# Swapping side chains on a minibinder for a PsbP domain protein

The binder covers a mixed surface on its target, a PsbP C-terminal domain-containing protein from Hymenobacter: the edge of a β-sheet, a sheet face bearing charged and nonpolar side chains, and a neighbouring helix. All structures and binding outcomes described here are computed, not measured.

Target sequence: MYRLLMPLGLLVATLLTGPRAAAQPTEPVLNRSYQLRYAVPPHWAVRHQRTDSVDVLGYHNPADDARLWVGQLRGRHATLPPARALQRVLRHLGATRHEQHHAAVHSPDALESSGTYHLRGREVRYDARVSRHPGQVLLVHLYATPAAFGTQAPLLHHVLDGLAPLRGR

Starting minibinder, 84 residues: MTAEERAERIADELRRELGVKLTVEVRTYNGHPVFALRLGRIGKIDFEAMVPIEADDPLAVLRKSVRESLTGRGLPLPNAFADD

Folding the sequences together gives this model.
């Protein structure tokens, strides 16, 4: 989501060129360890890193100007309120000038947040979903350069729209 | 050159360059073939990286992924909550 509304003419032109990026297929990922499903483009690279306190799947596009982080906080961090979990992640990244442009608090255990921050002097757009469950906190954090958001918006929104918990414990 | 031969060349290059035990093999992931790298006995970190075999430069992607894992950079959260 942009900080400001675009002029209508620019939005129309963006939509006409943007559908080419949105034509890329996404494929569902069923992550039973996190009890989560989401959609990721098949050409994104992935890495998985696990420690006693965090289990992270990190995806990035080929240009590495957009990343999707799917994380499970464990141990002593498994009870953090969602807003605190997000703040600690951003602080660890060294994020500064954090501006939250939109937030939806669906319960004490669920937060949707989007906006911008700066990493090493450069603006980054983000969209994050944080949920607290018994024994874990899940944090999903899509972040990218503003240019990647501008050229790939339909694809990036589709990735986030595909995010859902698995049903049927 | 087969995908498996490419995987072993990538593994050899990364072992030589980084001085760590690792494997690279060809797998199917999310419906397409990938080079899947796993670090050996580096101890406390369990790490895997996968890149499509048709990527422009799979070696460069895997190199960056391993270096970021070993230095704690690039995956913004592996130590986010380790207040050591």
């Amino acid at each position: 989501m942009y900080r400001l509304l675009m002029p209508l003419g620019l939005l129309v032109a963006t939509l006409l060129t943007g559908p080419r990026a949105a034509a890329q297929p996404t494929e569902p990922v069923l992550n039973r360890s996190y009890q989560l499903r989401y959609a990721v483009p098949p050409h994104w690279a992935v890495r998985h890193q696990r420690t006693d306190s965090v289990d992270v799947l990190g995806y990035h596009n080929p240009a590495d100007d957009a990343r999707l982080w799917v994380g499970q906080l464990r141990g002593r961090h498994a009870t953090l309120p969602p807003a605190r979990a997000l703040q600690r992640v951003l602080r660890h990244l060294g994020a500064t000038r954090h501006e939250q442009h939109h937030a939806a608090v669906h319960s004490p255990d669920a937060l949707e947040s989007s906006g911008t921050y700066h990493l090493r002097g450069r603006e980054v757009r983000y969209d994050a979903r944080v949920s607290r469950h018994p024994g874990q906190v899940l944090l999903v954090h899509l972040y990218a350069t503003p240019a990647a958001f501008g050229t790939q918006a339909p694809l990036l929104h589709h990735v986030l729209d595909g995010l859902a918990p698995l049903r049927g414990r | 050159m087969t995908a498996e031969e490419r995987a072993e060349r990538i593994a050899d290059e990364l072992r030589r360059e980084l001085g760590v035990k690792l494997t690279v093999e060809v797998r199917t992931y999310n419906g397409h073939p990938v080079f899947a790298l796993r670090l050996g006995r580096i101890g406390k970190i369990d790490f895997e990286a996968m890149v499509p075999i048709e990527a422009d430069d799979p070696l460069a992607v895997l190199r960056k992924s391993v270096r970021e894992s070993l230095t704690g950079r690039g995956l913004p959260l592996p130590n986010a909550f380790a207040d050591d």

At the start, the binder's third strand pairs with target Val46, His48 and Arg50. Its second helix faces target Arg47, Asp64 and Arg67, and its third reaches target Trp69, Val89 and His92. Each candidate is made from, and compared with, the best design so far, called the parent.

## Asp46→Pro and Lys64→Phe

With Asp46→Pro and Lys64→Phe, predicted affinity decreases sharply, and the binder cannot be placed reliably. In the parent, binder Asp46 shares a backbone hydrogen bond with target Arg50, and binder Lys64 forms a salt bridge with target Asp64. Proline lacks an amide hydrogen and phenylalanine lacks charge, so either swap could be responsible.

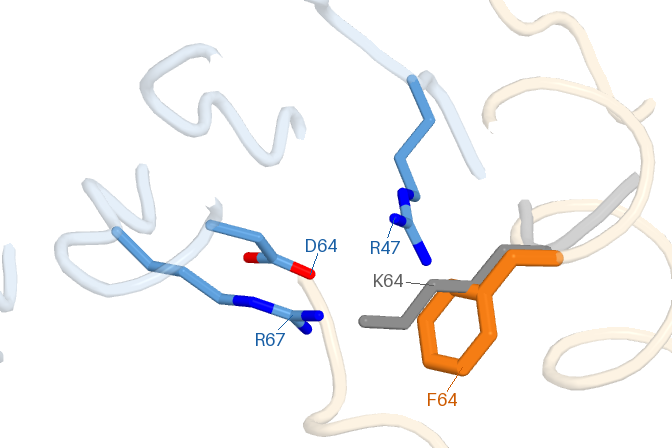
Lys64→Phe is laid onto the parent's pose near target Arg47, Asp64 and Arg67, with the old side chain gray, the new one orange and target residues blue. Each close-up shows one of several predicted models, with close polar atoms joined by dashes; the text follows the consensus of the predictions, so the two can differ.

## Ser65→Ala and Pro76→His

Ser65→Ala with Pro76→His gives a far better predicted binder, which becomes the parent. Binder position 65 gives up its hydrogen bond to target Arg47, while position 76 leaves target Trp69 but stays against Leu93. Elsewhere, binder Lys44 gains a salt bridge to target Asp52, Pro78 meets target Val54, and Ala80 gains a backbone hydrogen bond to target Arg88. The benefit may come from a better seated third helix, though neither swap can be credited alone.

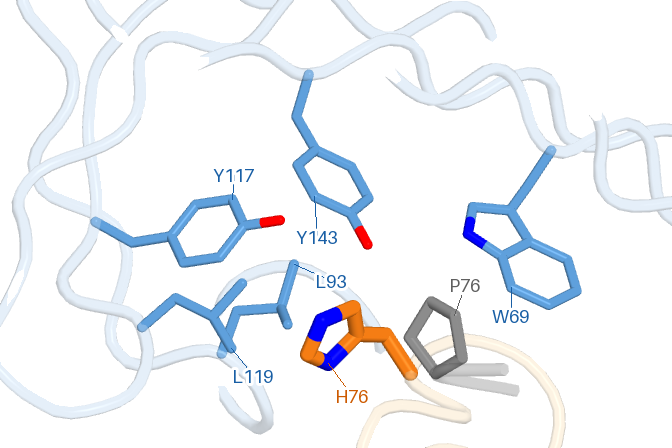
Pro76→His is shown with target Trp69, Leu93, Tyr117, Leu119 and Tyr143.

## His32→Phe and Lys64→Ala

The candidate carrying His32→Phe and Lys64→Ala ranks lower. On the binder's second strand, phenylalanine still touches target Pro42 but loses histidine's hydrogen bond to target Glu27. On the second helix, alanine drops the salt bridge to target Asp64. Either polar loss could matter.

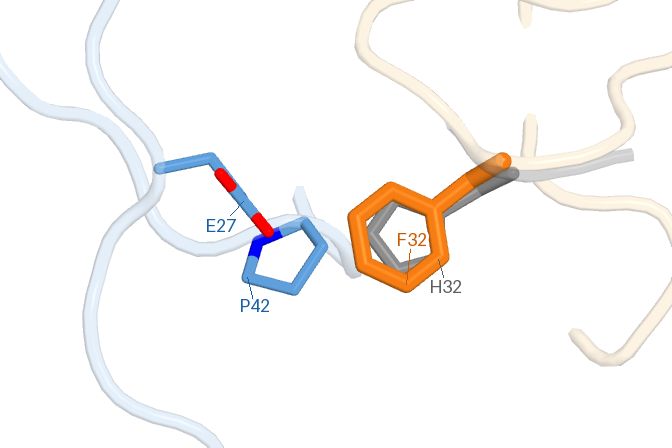
His32→Phe appears beside target Glu27 and Pro42.

## Leu77→Lys

Leu77→Lys reduces predicted binding. This third-helix leucine nestles among target Val56, Trp69, Leu139 and His141. Lysine instead contacts target His92, and the binder shifts, loosening neighbouring contacts. The largely nonpolar patch probably accommodates a charge poorly.

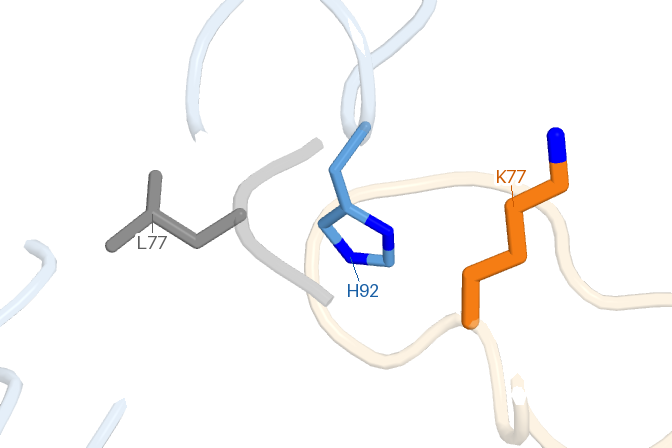
Leu77→Lys is shown near target His92, with the parent laid onto the new pose.

## Ala65→Gln and Ala80→Thr

Combining Ala65→Gln and Ala80→Thr yields a much poorer predicted binder. Binder Gln65 reaches target Arg47 and hydrogen-bonds to His60, but Thr80 loses alanine's hold on target Arg88, Val89 and His92. The pose moves, and binder His76, Pro78 and Asn79 also lose contacts. One or both larger side chains may not fit.

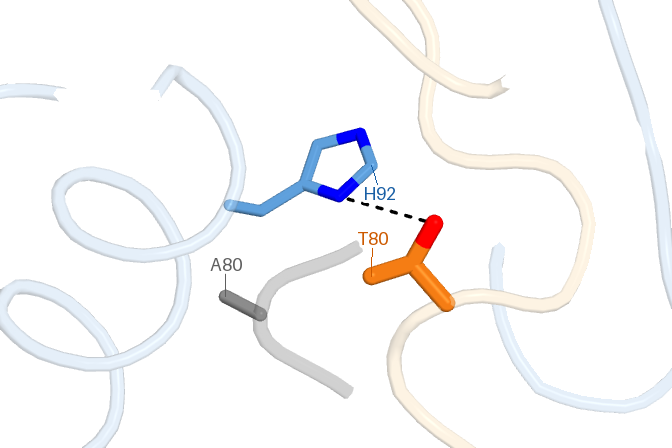
Ala80→Thr is shown near target His92, with the parent laid onto the new pose.

## His32→Ile

With His32→Ile alone, the candidate is expected to be a weaker binder. Like phenylalanine, isoleucine keeps target Pro42 and loses target Glu27. Binder Asp84 also trades target His77 for a salt bridge with Arg76. Both replacements at position 32 suggest that histidine's hydrogen bond is useful.

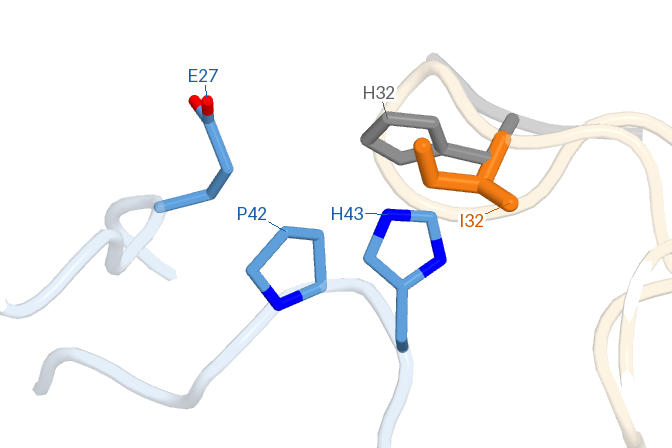
His32→Ile appears with target Glu27, Pro42 and His43.

## Glu68→Val and Asp83→Gln

After Glu68→Val and Asp83→Gln, predicted binding is greatly reduced, and no dependable pose emerges. In the parent, binder Glu68 forms salt bridges from the second helix to target Arg47 and Arg67, whereas Asp83 only grazes target Arg88. Losing the glutamate is the likelier cause, although this pair does not isolate it.

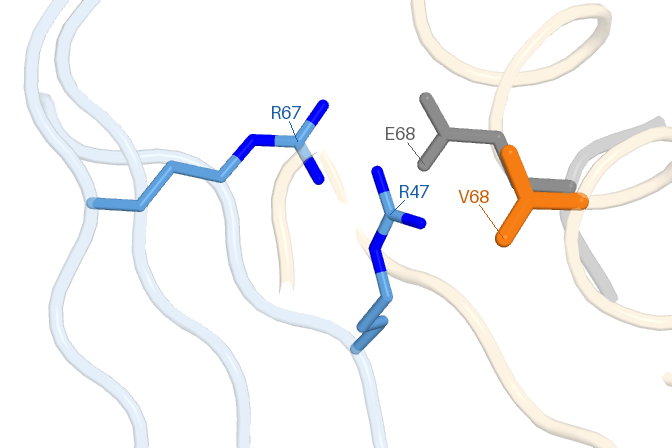
Glu68→Val is laid onto the parent's pose beside target Arg47 and Arg67.

## Met50→Trp

Met50→Trp leaves predicted binding essentially unchanged, and the parent stays. Tryptophan preserves the third strand's backbone pairing with target Val46 and adds contact with target Arg47, His48 and Leu57. There seems to be room here, but filling it brings no clear benefit.

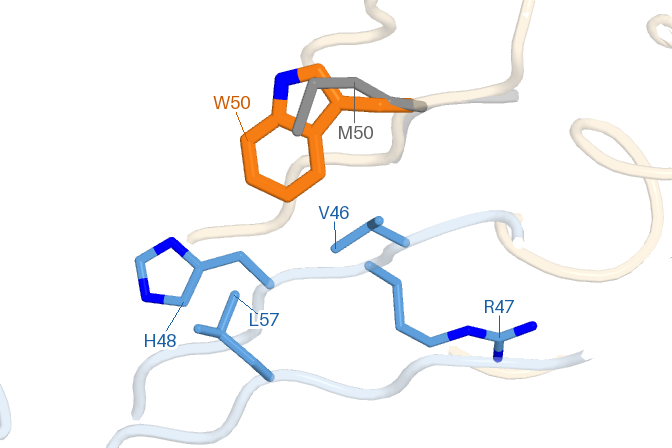
Met50→Trp is shown with target Val46, Arg47, His48 and Leu57.

## Ala80→His

The Ala80→His candidate ranks far lower. Alanine lies against target Val89 and His92, with a backbone hydrogen bond to Arg88. Histidine finds no lasting partner, and the binder shifts, shedding other third-helix contacts. Together with the threonine candidate, this suggests that position 80 must stay small.

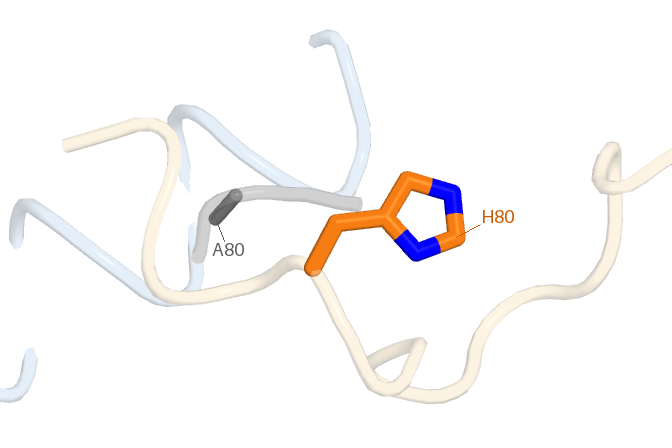
Ala80→His is shown with the parent laid onto the new pose and no target residue close enough to draw.

## Pro52→Val and Ser69→Asn

Pro52→Val plus Ser69→Asn is expected to make a much weaker binder, with no trustworthy placement on the target. In the parent, Pro52 on the third strand rests against target His43, and Ser69 on the second helix brushes target Gln49. These modest contacts do not readily explain so large a loss.

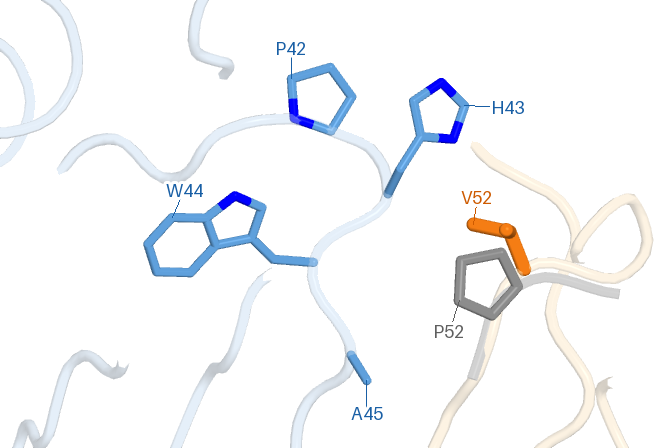
Pro52→Val appears with target Pro42, His43, Trp44 and Ala45.

## Glu54→His

With Glu54→His, predicted affinity decreases steeply. Neither residue at this binder loop position holds a consistent target contact, yet the pose changes and the third helix loses contacts with target Val54, His92 and Leu93. The local contacts do not explain why.

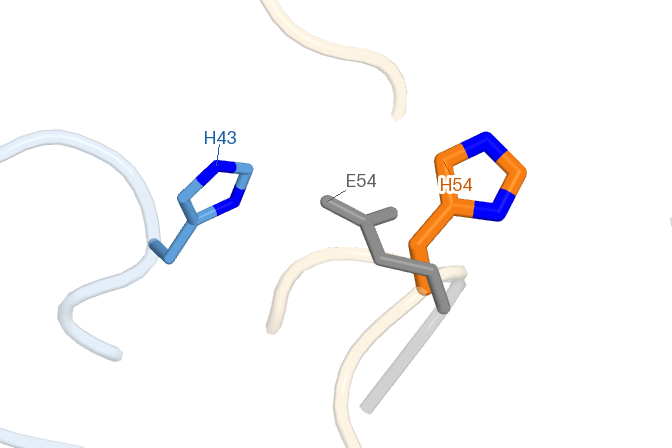
Glu54→His is shown near target His43.

## Ala49→Trp

Ala49→Trp produces a poorer predicted binder. Both side chains touch target Arg47 from the third strand. Although new contacts appear elsewhere, binder Phe47 loses target Arg47, Lys44 loses target Asp52, and His76 loses target Leu93. The bulky ring may disturb the surrounding fit.

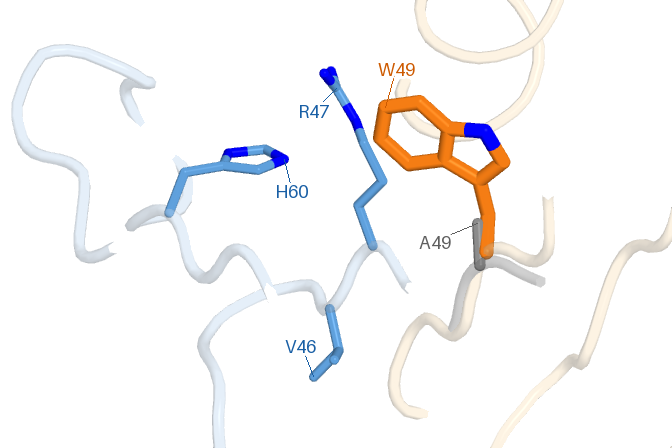
Ala49→Trp appears with target Val46, Arg47 and His60.

## Arg73→Glu and Gly74→Asp

With Arg73→Glu and Gly74→Asp, predicted affinity increases, and this candidate becomes the parent. In this binder loop, Arg73 sits near the like charge of target Arg120, while glutamate lies against it without that repulsion. Where glycine makes only glancing contact, Asp74 forms salt bridges with target Arg47 and Arg67 and hydrogen-bonds to Gln49. Acidic side chains plausibly suit this basic patch, but their separate contributions are unknown.

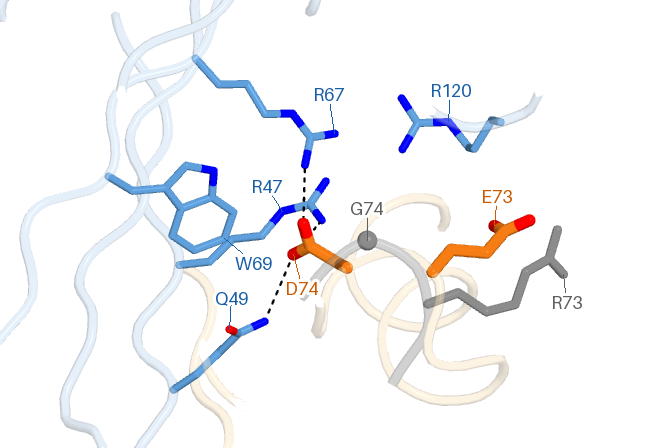
Arg73→Glu and Gly74→Asp are shown with target Arg47, Gln49, Arg67, Trp69 and Arg120.

## Pro78→Val

Pro78→Val improves predicted binding and is carried forward. Valine keeps proline's contacts with target Gln49 and Thr51 and adds target Val54. A few contacts fade elsewhere, including binder Asp83's salt bridge to target Arg88. A compact, branched side chain appears to fit well between the third helix and the target's sheet.

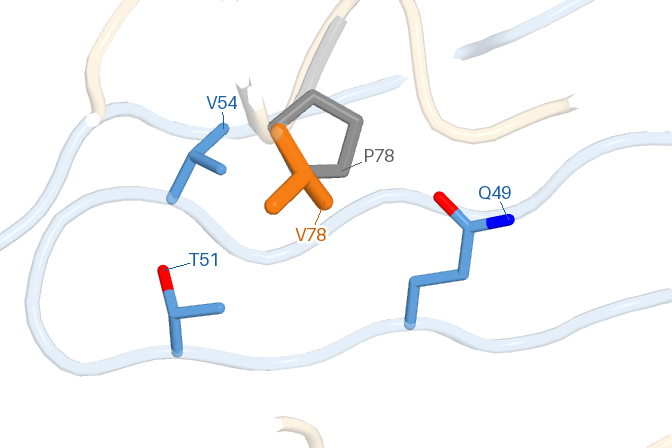
Pro78→Val appears with target Gln49, Thr51 and Val54.

## Glu48→Gln and Ala49→Arg

Bearing Glu48→Gln and Ala49→Arg, the candidate ranks much lower. Binder Gln48 retains the backbone pairing with target His48. Binder Arg49 adds a hydrogen bond to that backbone but brings positive charge next to target Arg47, which binder Ala65 no longer touches. Repulsion is a plausible cause, though removing the glutamate may contribute.

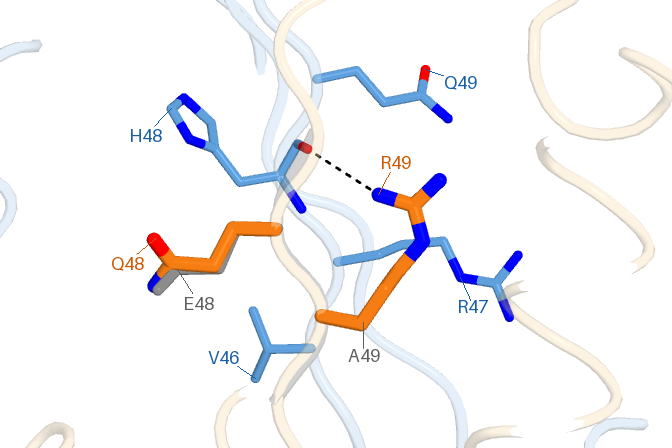
Glu48→Gln and Ala49→Arg are shown with target Val46, Arg47, His48 and Gln49.

## Val78→Tyr

Val78→Tyr gives a poorer predicted binder. Tyrosine reaches target Val56, Trp69 and Leu73 and hydrogen-bonds to the backbones of target Gly71 and Leu139. However, it leaves target Gln49 and Thr51, binder Asp74 loses its hydrogen bonds to that glutamine, and binder His76 loses target Leu93. These losses apparently outweigh the ring's new contacts.

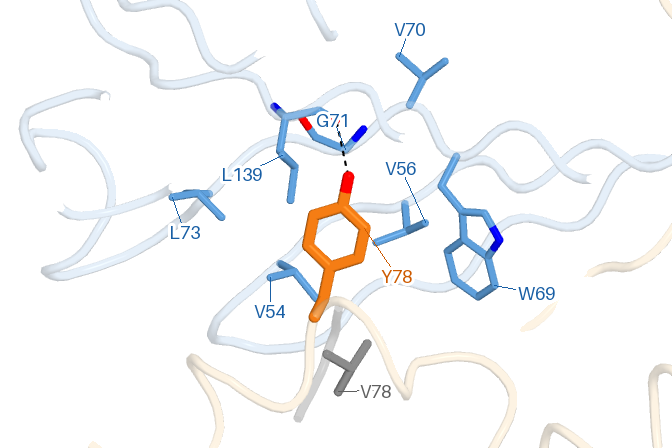
Val78→Tyr appears with target Val54, Val56, Trp69, Gly71, Leu73 and Leu139.

## What this target wants from a binder

The best design carries Ser65→Ala, Arg73→Glu, Gly74→Asp, Pro76→His and Pro78→Val. It ranks far higher than the start, and its interface is predicted with confidence.

Final sequence: MTAEERAERIADELRRELGVKLTVEVRTYNGHPVFALRLGRIGKIDFEAMVPIEADDPLAVLRKAVRESLTGEDLHLVNAFADD

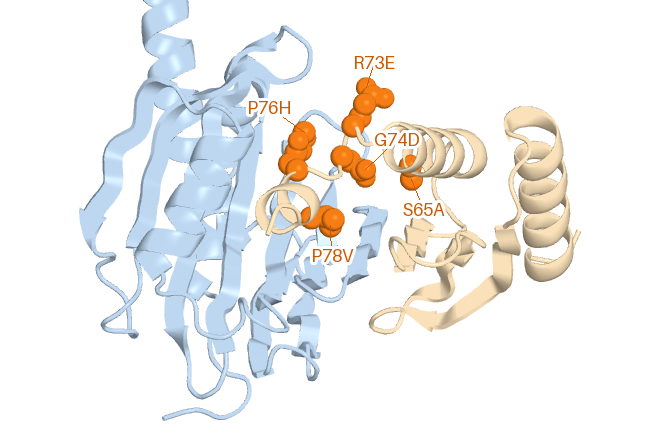
The final complex shows the target in pale blue and the binder in pale orange, with side chains that differ from the start as orange spheres.

Along the sheet edge, the predictions favor backbone pairing through binder positions 46, 48 and 50, the last accepting methionine or tryptophan. Nearby, they prefer binder His32, which can hydrogen-bond to target Glu27. Opposite target Arg47, Arg67 and Arg120, they favor acidic residues, supplied by binder Glu68, Glu73 and Asp74.

On the binder's third helix, the predictions favor a close nonpolar fit: leucine at 77, compact valine at 78 and small alanine at 80. Binder Phe81 makes broad contact there but is never varied, and Ala65 and His76 are supported only as a pair.

The predictions argue against lysine at binder position 77, bulk at 49, 78 or 80, and probably added positive charge beside target Arg47. Extra contacts from one side chain do not ensure better predicted binding, especially when its neighbours lose theirs.